Engineer: A proline wedged between a tyrosine and a glycine marks one end of this site, on an outer membrane beta-barrel domain-containing protein from Bdellovibrio.

The target sequence is: MKKFIVKYSLLVLFLLGSPLAKAQSDIHLSPEIITVSPTFVGAGLNLKVYEYLEFSVAYGNVPVVYYNTIADIISNDDAQRRVINAAFKNNRVLRAALQYNIQGDVGWHIGMTAAQLNAEGSADIDEVLHAATGDDYTLLKDLLIALGRDPSVHMDSELMILGLHAGYTWLLGDHLYVKASMGAVKVMGSKISISTGVPEFDSIYPGHAVISAAEGDLEDNVNESGLSPTLGLTLTWQF

The starting minibinder, 66 residues long, is: SSDETIELLKKLIKQFRKMVDSKTRKFLKFLLKIVEEDGDGDLDDEELEKLVIFLLMVIAYRIFFR

A model of the two together, with the target as the first chain:
């Protein structure tokens, strides 16, 4: 299922980029592949207006190597790192960029980005409690299983990320634009939702209050993080 | 089964008693007596579930609002 969706998505992006772009010489719609350490890998469409202005929309994710590195930077505790990695296991990013080419389409550029990151993950309740307290809660996990309840804590995150970048663009051959950039990003907003396999706990006082407090603390920590540096590489194929 | 679930509940209550203040410990001691007096399977699955949910709320409150 995922393999067919990715395959057809790439075909649609290719078809949209090729015939329309060739029909309008001052406007080019081009497919591209983007990697930005440590925040994004994906593919998208680039709209270039004359040689000076580019707009990009891309879809992708934060690869395992990138969020493992982030987890290593922010936590020295193996248990905490495992929970962080579990929280980002299924993530997706929608990224938009606006770029000004100072010298035309080859040369220096500056740009800005906006991205929405959605992440979904789970960890067993004993792992989460161990990361938080240092204590063993295997009995609680076993008890939830014995009652037929999901022993996992589920975490959903939505982050709004803004960034600025500058870099240089090369043309290789007649069609391949290669862009290298550096910049910085900051999380401007976050929403974090935590749920358990016990909906009664999630919805009723005092469980609801505990979960709401944990969500708020996590959101505050994310929103108070500083700027994160980025290094980007983009390959844009212009027909 | 109910018997296995009851044994896990007893073990969890005993473990948590070591971690809490005297008022909470007295309550957990009372809860343990209720579970022990009901013996091998007088509590049905619904009642066990309610006890576990209540215990989970006490645990979470103690951990997060210390």
């Amino acid at each position: 299922m995922k393999k067919f969706i990715v395959k057809y998505s790439l075909l649609v992006l290719f078809l949209l980029g090729s015939p329309l772009a060739k029909a309008q010489s001052d406007i080019h719609l081009s497919p591209e592949i983007i990697t930005v350490s440590p925040t994004f890998v994906g593919a998208g469409l680039n709209l270039k207006v004359y040689e000076y202005l580019e707009f990009s929309v891309a879809y992708g994710n934060v690869p395992v190597v990138y969020y493992n590195t982030i987890a290593d930077i922010i936590s020295n505790d193996d248990a905490q790192r495992r929970v962080i990695n579990a929280a980002f296991k299924n993530n997706r990013v929608l990224r938009a960029a606006l770029q000004y080419n100072i010298q035309g389409d080859v040369g220096w550029h500056i740009g800005m980005t906006a991205a929405q990151l959605n992440a979904e993950g789970s960890a067993d309740i004993d792992e989460v409690l161990h990361a938080a307290t240092g204590d063993d809660y295997t009995l609680l996990k076993d008890l939830l299983i014995a009652l037929g309840r999901d022993p996992s804590v589920h975490m959903d995150s939505e982050l709004m990320i803004l960034g600025l970048h500058a870099g240089y663009t090369w043309l290789l051959g007649d069609h391949l634009y290669v862009k290298a950039s550096m910049g910085a990003v900051k999380v401007m907003g976050s929403k974090i939702s935590i749920s358990t396999g016990v909906p009664e706990f999630d919805s009723i006082y005092p469980g609801h209050a505990v979960i709401s407090a944990a969500e708020g603390d996590l959101e505050d920590n994310v929103n108070e993080s500083g700027l994160s540096p980025t290094l980007g590489l983009t390959l844009t194929w212009q027909f | 089964s109910s018997d296995e679930t009851i044994e896990l509940l007893k073990k969890l209550i005993k473990q948590f008693r070591k971690m809490v203040d005297s008022k909470t410990r007295k309550f957990l001691k009372f809860l343990l007596k209720i579970v022990e007096e009901d013996g091998d399977g007088d509590l049905d699955d619904e009642e066990l579930e309610k006890l576990v949910i209540f215990l989970l709320m006490v645990i979470a409150y103690r951990i997060f609002f210390r």

What is known about the pair?

Analyst: The structures and binding outcomes all come from modelling, so they are predictions and not measurements. That proline is the target's P206. The starting binder has no reliably placed complex. Each step is compared with the template, meaning the best design up to that point.

Engineer: What does V52M do in the binder's third helix?

Analyst: It comes out ahead in the prediction and becomes the template. The model now settles on a pose, with M52 against the target's L143, L144, L147 and V198. Methionine is longer and more flexible than valine, so it plausibly reaches into this hydrophobic cluster and anchors the helix.

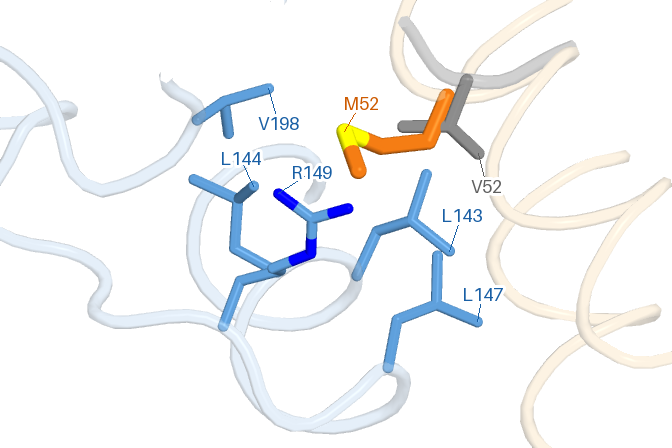
V52M is shown with the old side chain in gray, the new one in orange, and target residues L143, L144, L147, R149 and V198 in blue. In every panel, a dashed line is a polar contact in that particular model; the text goes by what most predictions agree on, which may be fewer bonds.

Engineer: How about M57N, farther along that helix?

Analyst: The prediction is essentially unchanged, and the template stays. M57 lies against the target's F201, I204 and P206, while the shorter, polar asparagine keeps only P206. The extra hydrophobic contact apparently adds little.

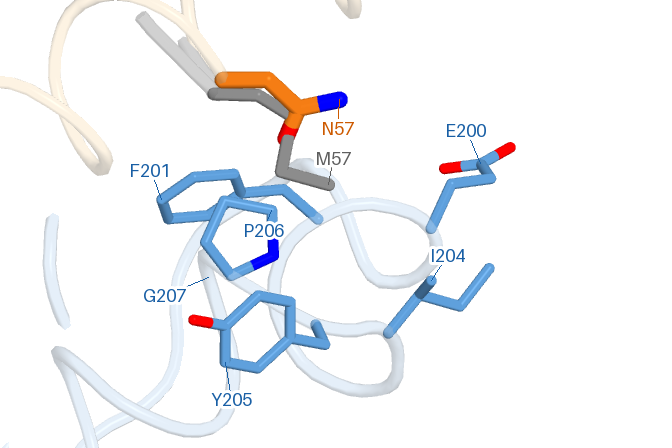
M57N is shown near target residues F201, I204, Y205 and P206.

Engineer: And L8F, in the binder's first helix?

Analyst: That is a far poorer predicted binder, so it is dropped. L8 rests on the target's D142 and L143, but with phenylalanine there is no dependable pose. A broad, rigid ring may not fit between the two helices.

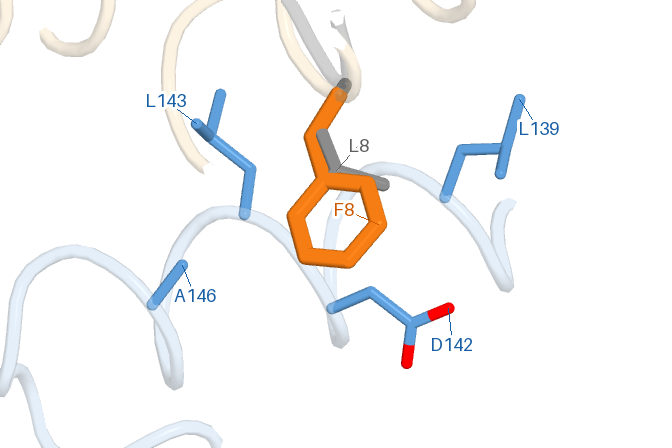
L8F is shown with target residues L139, D142, L143 and A146.

Engineer: What happens with A60I in the third helix?

Analyst: It underperforms badly in silico and is discarded. A60 nestles against the target's F201, P206 and V210, and isoleucine leaves the model unsure how the chains meet. The likely reason is crowding where only a methyl group fits.

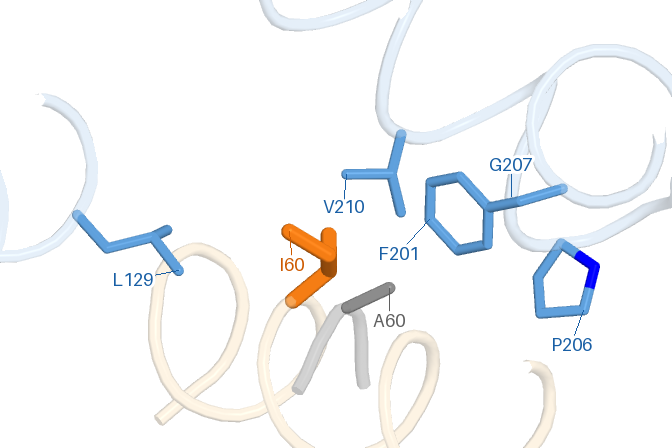
A60I is shown among target residues L129, F201, P206, G207 and V210.

Engineer: One turn on, what about F64V?

Analyst: The predicted effect is neutral, so F64 stays. The ring sits on the target's V210, whereas valine only grazes Y205, P206, A209 and V210. The binder's I63 picks up V210, which may offset the smaller side chain.

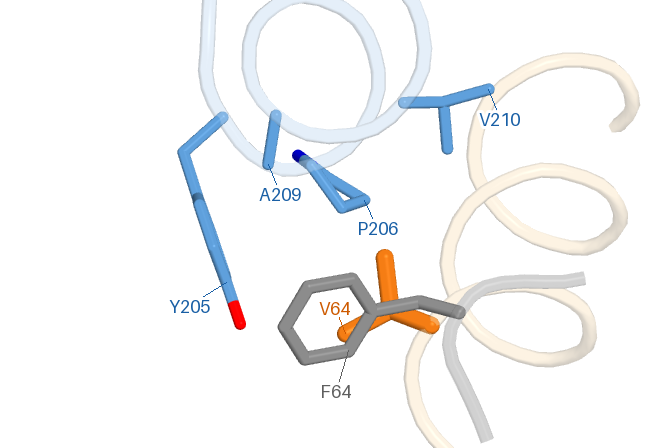
F64V is shown beside target residues Y205, P206, A209 and V210.

Engineer: Back in the first helix, how does Q15F fare?

Analyst: It is expected to hurt, and the template keeps glutamine. Q15 hydrogen-bonds to the backbone of the target's D136, in a loop. A phenyl ring cannot make that bond, which may be why the pose becomes uncertain.

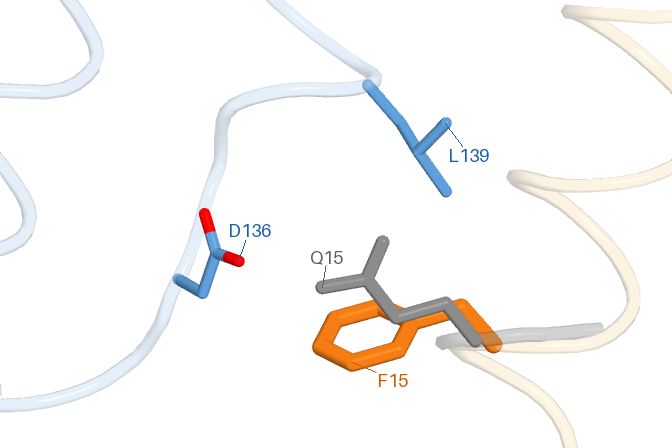
Q15F is shown with target residues D136 and L139.

Engineer: This step combines T5R in the first helix with I63T in the third. What is the result?

Analyst: The pair comes out behind in the prediction, and neither is kept. In the template, T5 touches the target's L147 and I63 touches T133; afterward, the binder has no trustworthy placement. A long, charged arginine beside leucine could be responsible, as could the loss of isoleucine's hydrophobic bulk. The two cannot be separated here.

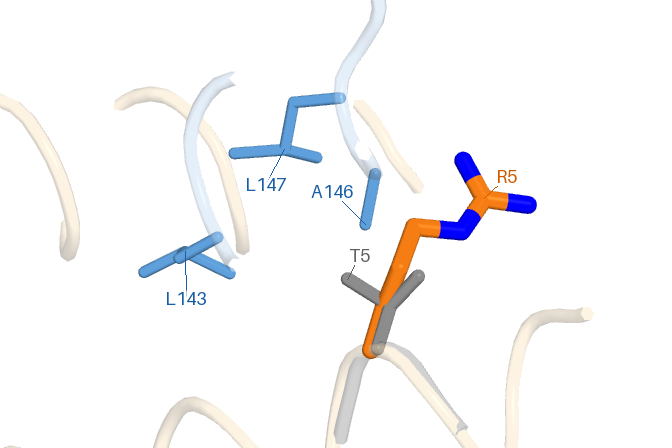
T5R is shown near target residues L143, A146 and L147.

Engineer: What does F64I give?

Analyst: A better predicted binder, and the new template. I64 contacts the target's P206 as well as V210. The binder's I63 also gains V210, while A60 loses it. Valine brought the same I63 contact without an improvement, so isoleucine's advantage may lie in reaching farther than valine while fitting more closely than a flat ring.

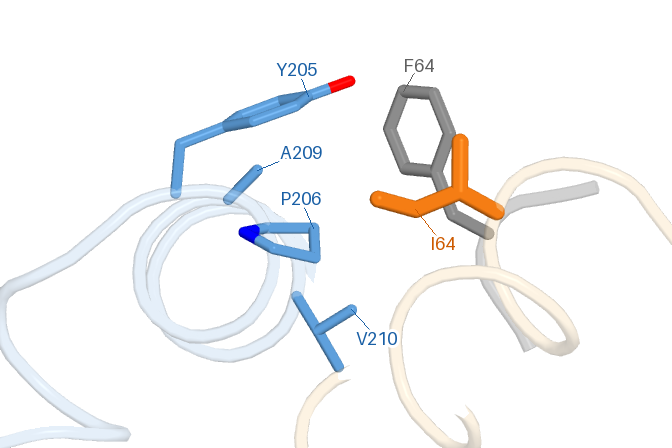
F64I is shown with target residues Y205, P206, A209 and V210.

Engineer: What about L8I together with D45R, in the third helix?

Analyst: The predicted effect is positive, and both carry forward. I8 keeps leucine's contacts with the target's D142 and L143. D45 only brushed the target's L147, whereas R45 lies along it and hydrogen-bonds to its backbone. The binder's M52 also gains the target's R149, while I53 loses V198. Arginine's reach and hydrogen-bond donors offer an attractive explanation, but neither mutation is tested alone.

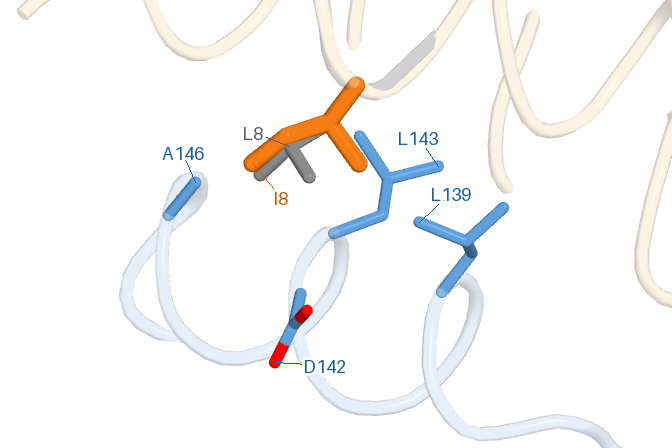
L8I is shown beside target residues L139, D142, L143 and A146.

Engineer: At that same position, how does I8M compare?

Analyst: It underperforms in silico, so I8 remains. Methionine keeps the target's D142 and L143 and adds A146, but the binder's T5 loses A146 and K11 loses L139. A longer side chain may nudge the first helix out of place. Taken with L8F, this suggests the position suits a compact, branched aliphatic residue.

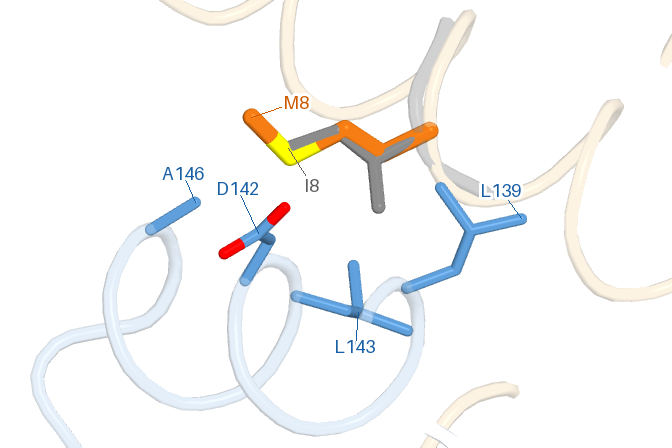
I8M is shown with target residues L139, D142, L143 and A146.

Engineer: And K11F in the first helix, paired with A60E?

Analyst: That design falls far behind in the prediction and is set aside. K11 had leaned on the target's L139, and A60 on F201 and P206; now no convincing pose emerges. Glutamate would put bulk and charge in a tight nonpolar spot, consistent with the crowding suspected for A60I. Still, K11F may share the blame.

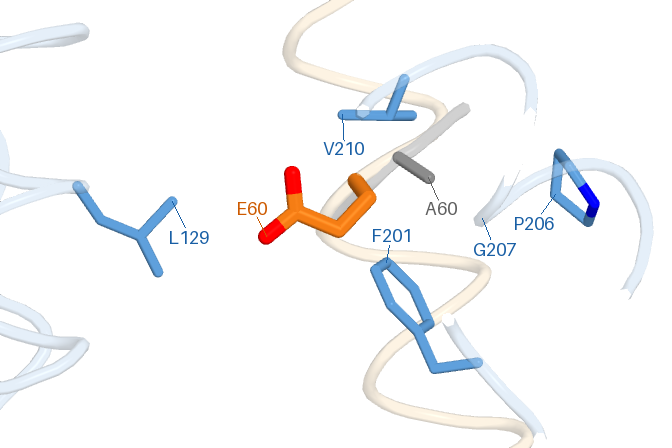
A60E is shown among target residues L129, F201, P206, G207 and V210.

Engineer: What if M57N comes with L9I, in the first helix?

Analyst: Together they outperform the template in silico and replace it. L9 scarcely reached the target's L143, while I9 sits against it, perhaps helped by branching closer to the backbone. N57 again gives up F201 and I204 and retains P206, and the binder's Y61 gains the target's Y205 and P206. M57N alone was neutral, which hints at a role for L9I, but that was on an earlier template, so the credit stays with the pair.

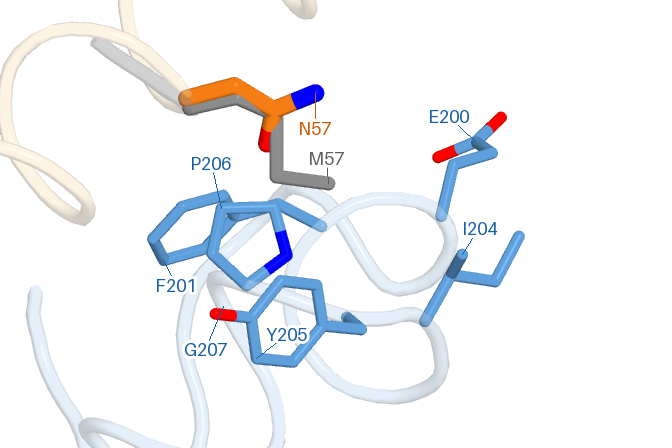
M57N is shown with target residues E200, F201, I204, Y205, P206 and G207.

Engineer: How do D3A and K11R do, both in the first helix?

Analyst: They leave the prediction about level and are not adopted. Neither aspartate nor alanine at position 3 makes lasting contact with the target. R11 rests on the target's L139 just as K11 does.

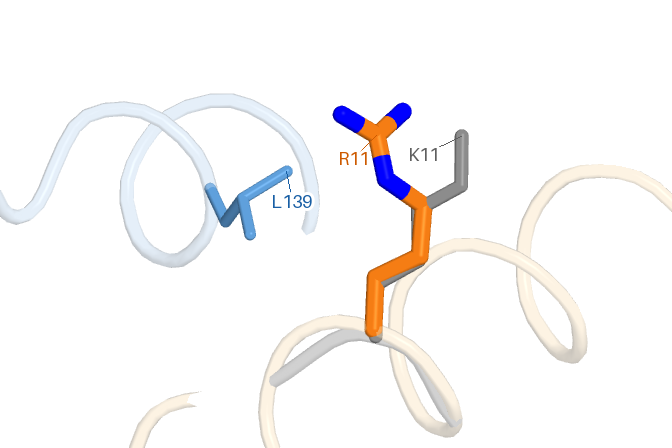
K11R is shown beside target residue L139.

Engineer: What about L56M, in the middle of the third helix?

Analyst: It is a comparable predicted binder, so L56 stays. Both side chains contact the target's L140, V198 and F201, and the binder's I53 regains V198 without an evident benefit. This hydrophobic patch seems to accept either shape.

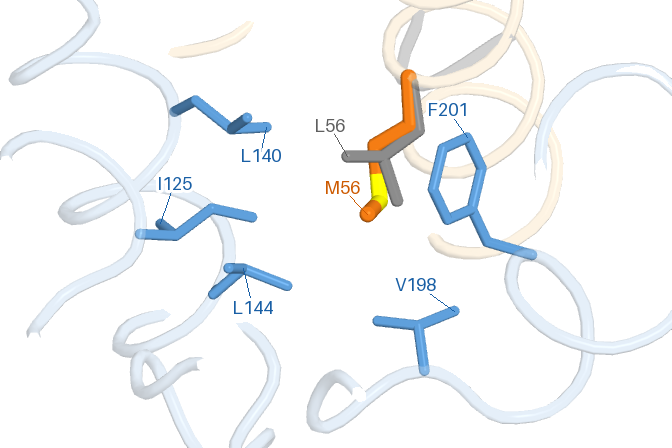
L56M is shown among target residues I125, L140, L144, V198 and F201.

Engineer: And K11R by itself?

Analyst: It is expected neither to help nor to hurt, and the template is unchanged. Lysine and arginine both offer the target's L139 a nonpolar stem ending in a positive charge, which probably makes them interchangeable here.

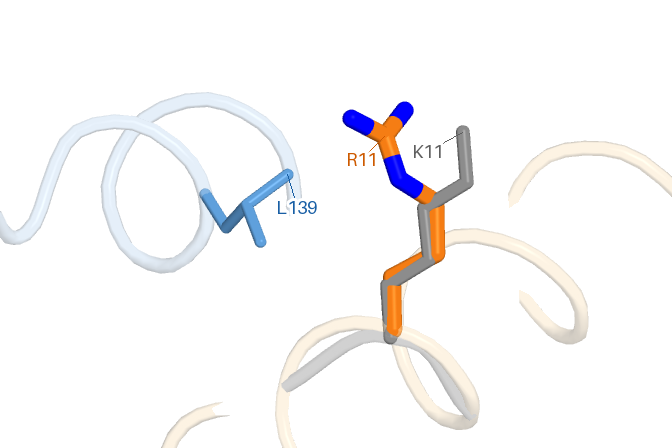
K11R is shown next to target residue L139.

Engineer: Which design is best overall?

Analyst: The one carrying L8I, L9I, D45R, V52M, M57N and F64I. It is a far better predicted binder than the start, with a confidently modelled interface.

Its sequence is: SSDETIEIIKKLIKQFRKMVDSKTRKFLKFLLKIVEEDGDGDLDREELEKLMIFLLNVIAYRIIFR

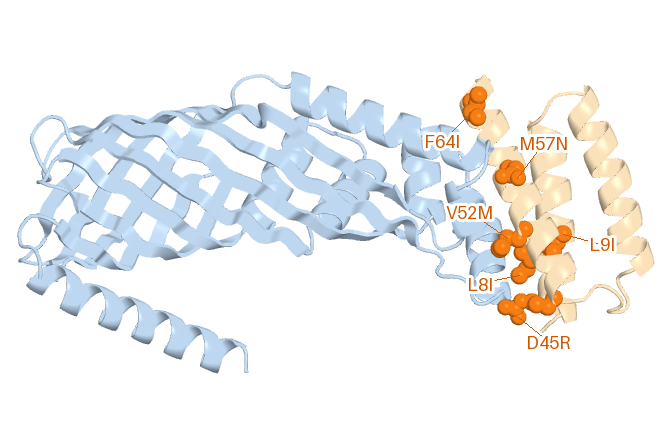
The whole final complex is shown with the target in pale blue, the binder in pale orange, and side chains that differ from the start as orange spheres.

Engineer: So what does this target want from a binder?

Analyst: The predictions favor two helices presenting well-fitted hydrophobic side chains. On the third helix, that means methionine at 52 reaching the target's L143, L144, L147 and V198, and leucine or methionine at 56 against L140, V198 and F201. It also means a small alanine at 60 beside F201 and P206, and isoleucine at 64 on V210. On the first helix, they favor compact aliphatic residues at 8 and 9 against the target's L143, with lysine or arginine at 11. The binder's L12, F16, M19 and I59, never varied, extend the modelled packing toward the target's L139 and Y137.

Polar contacts line the edges. The binder's Q15 and R45 hydrogen-bond to the target backbone at D136 and L147. Its E49 and R62 form salt bridges with the target's R149 and D135, though neither was tested by mutation.

The predictions argue against phenylalanine or methionine at 8, added bulk at 60, and trading the hydrogen bond at 15 for a ring. They favor fit over sheer contact, since methionine at 8 touches more of the target yet is predicted to bind less well.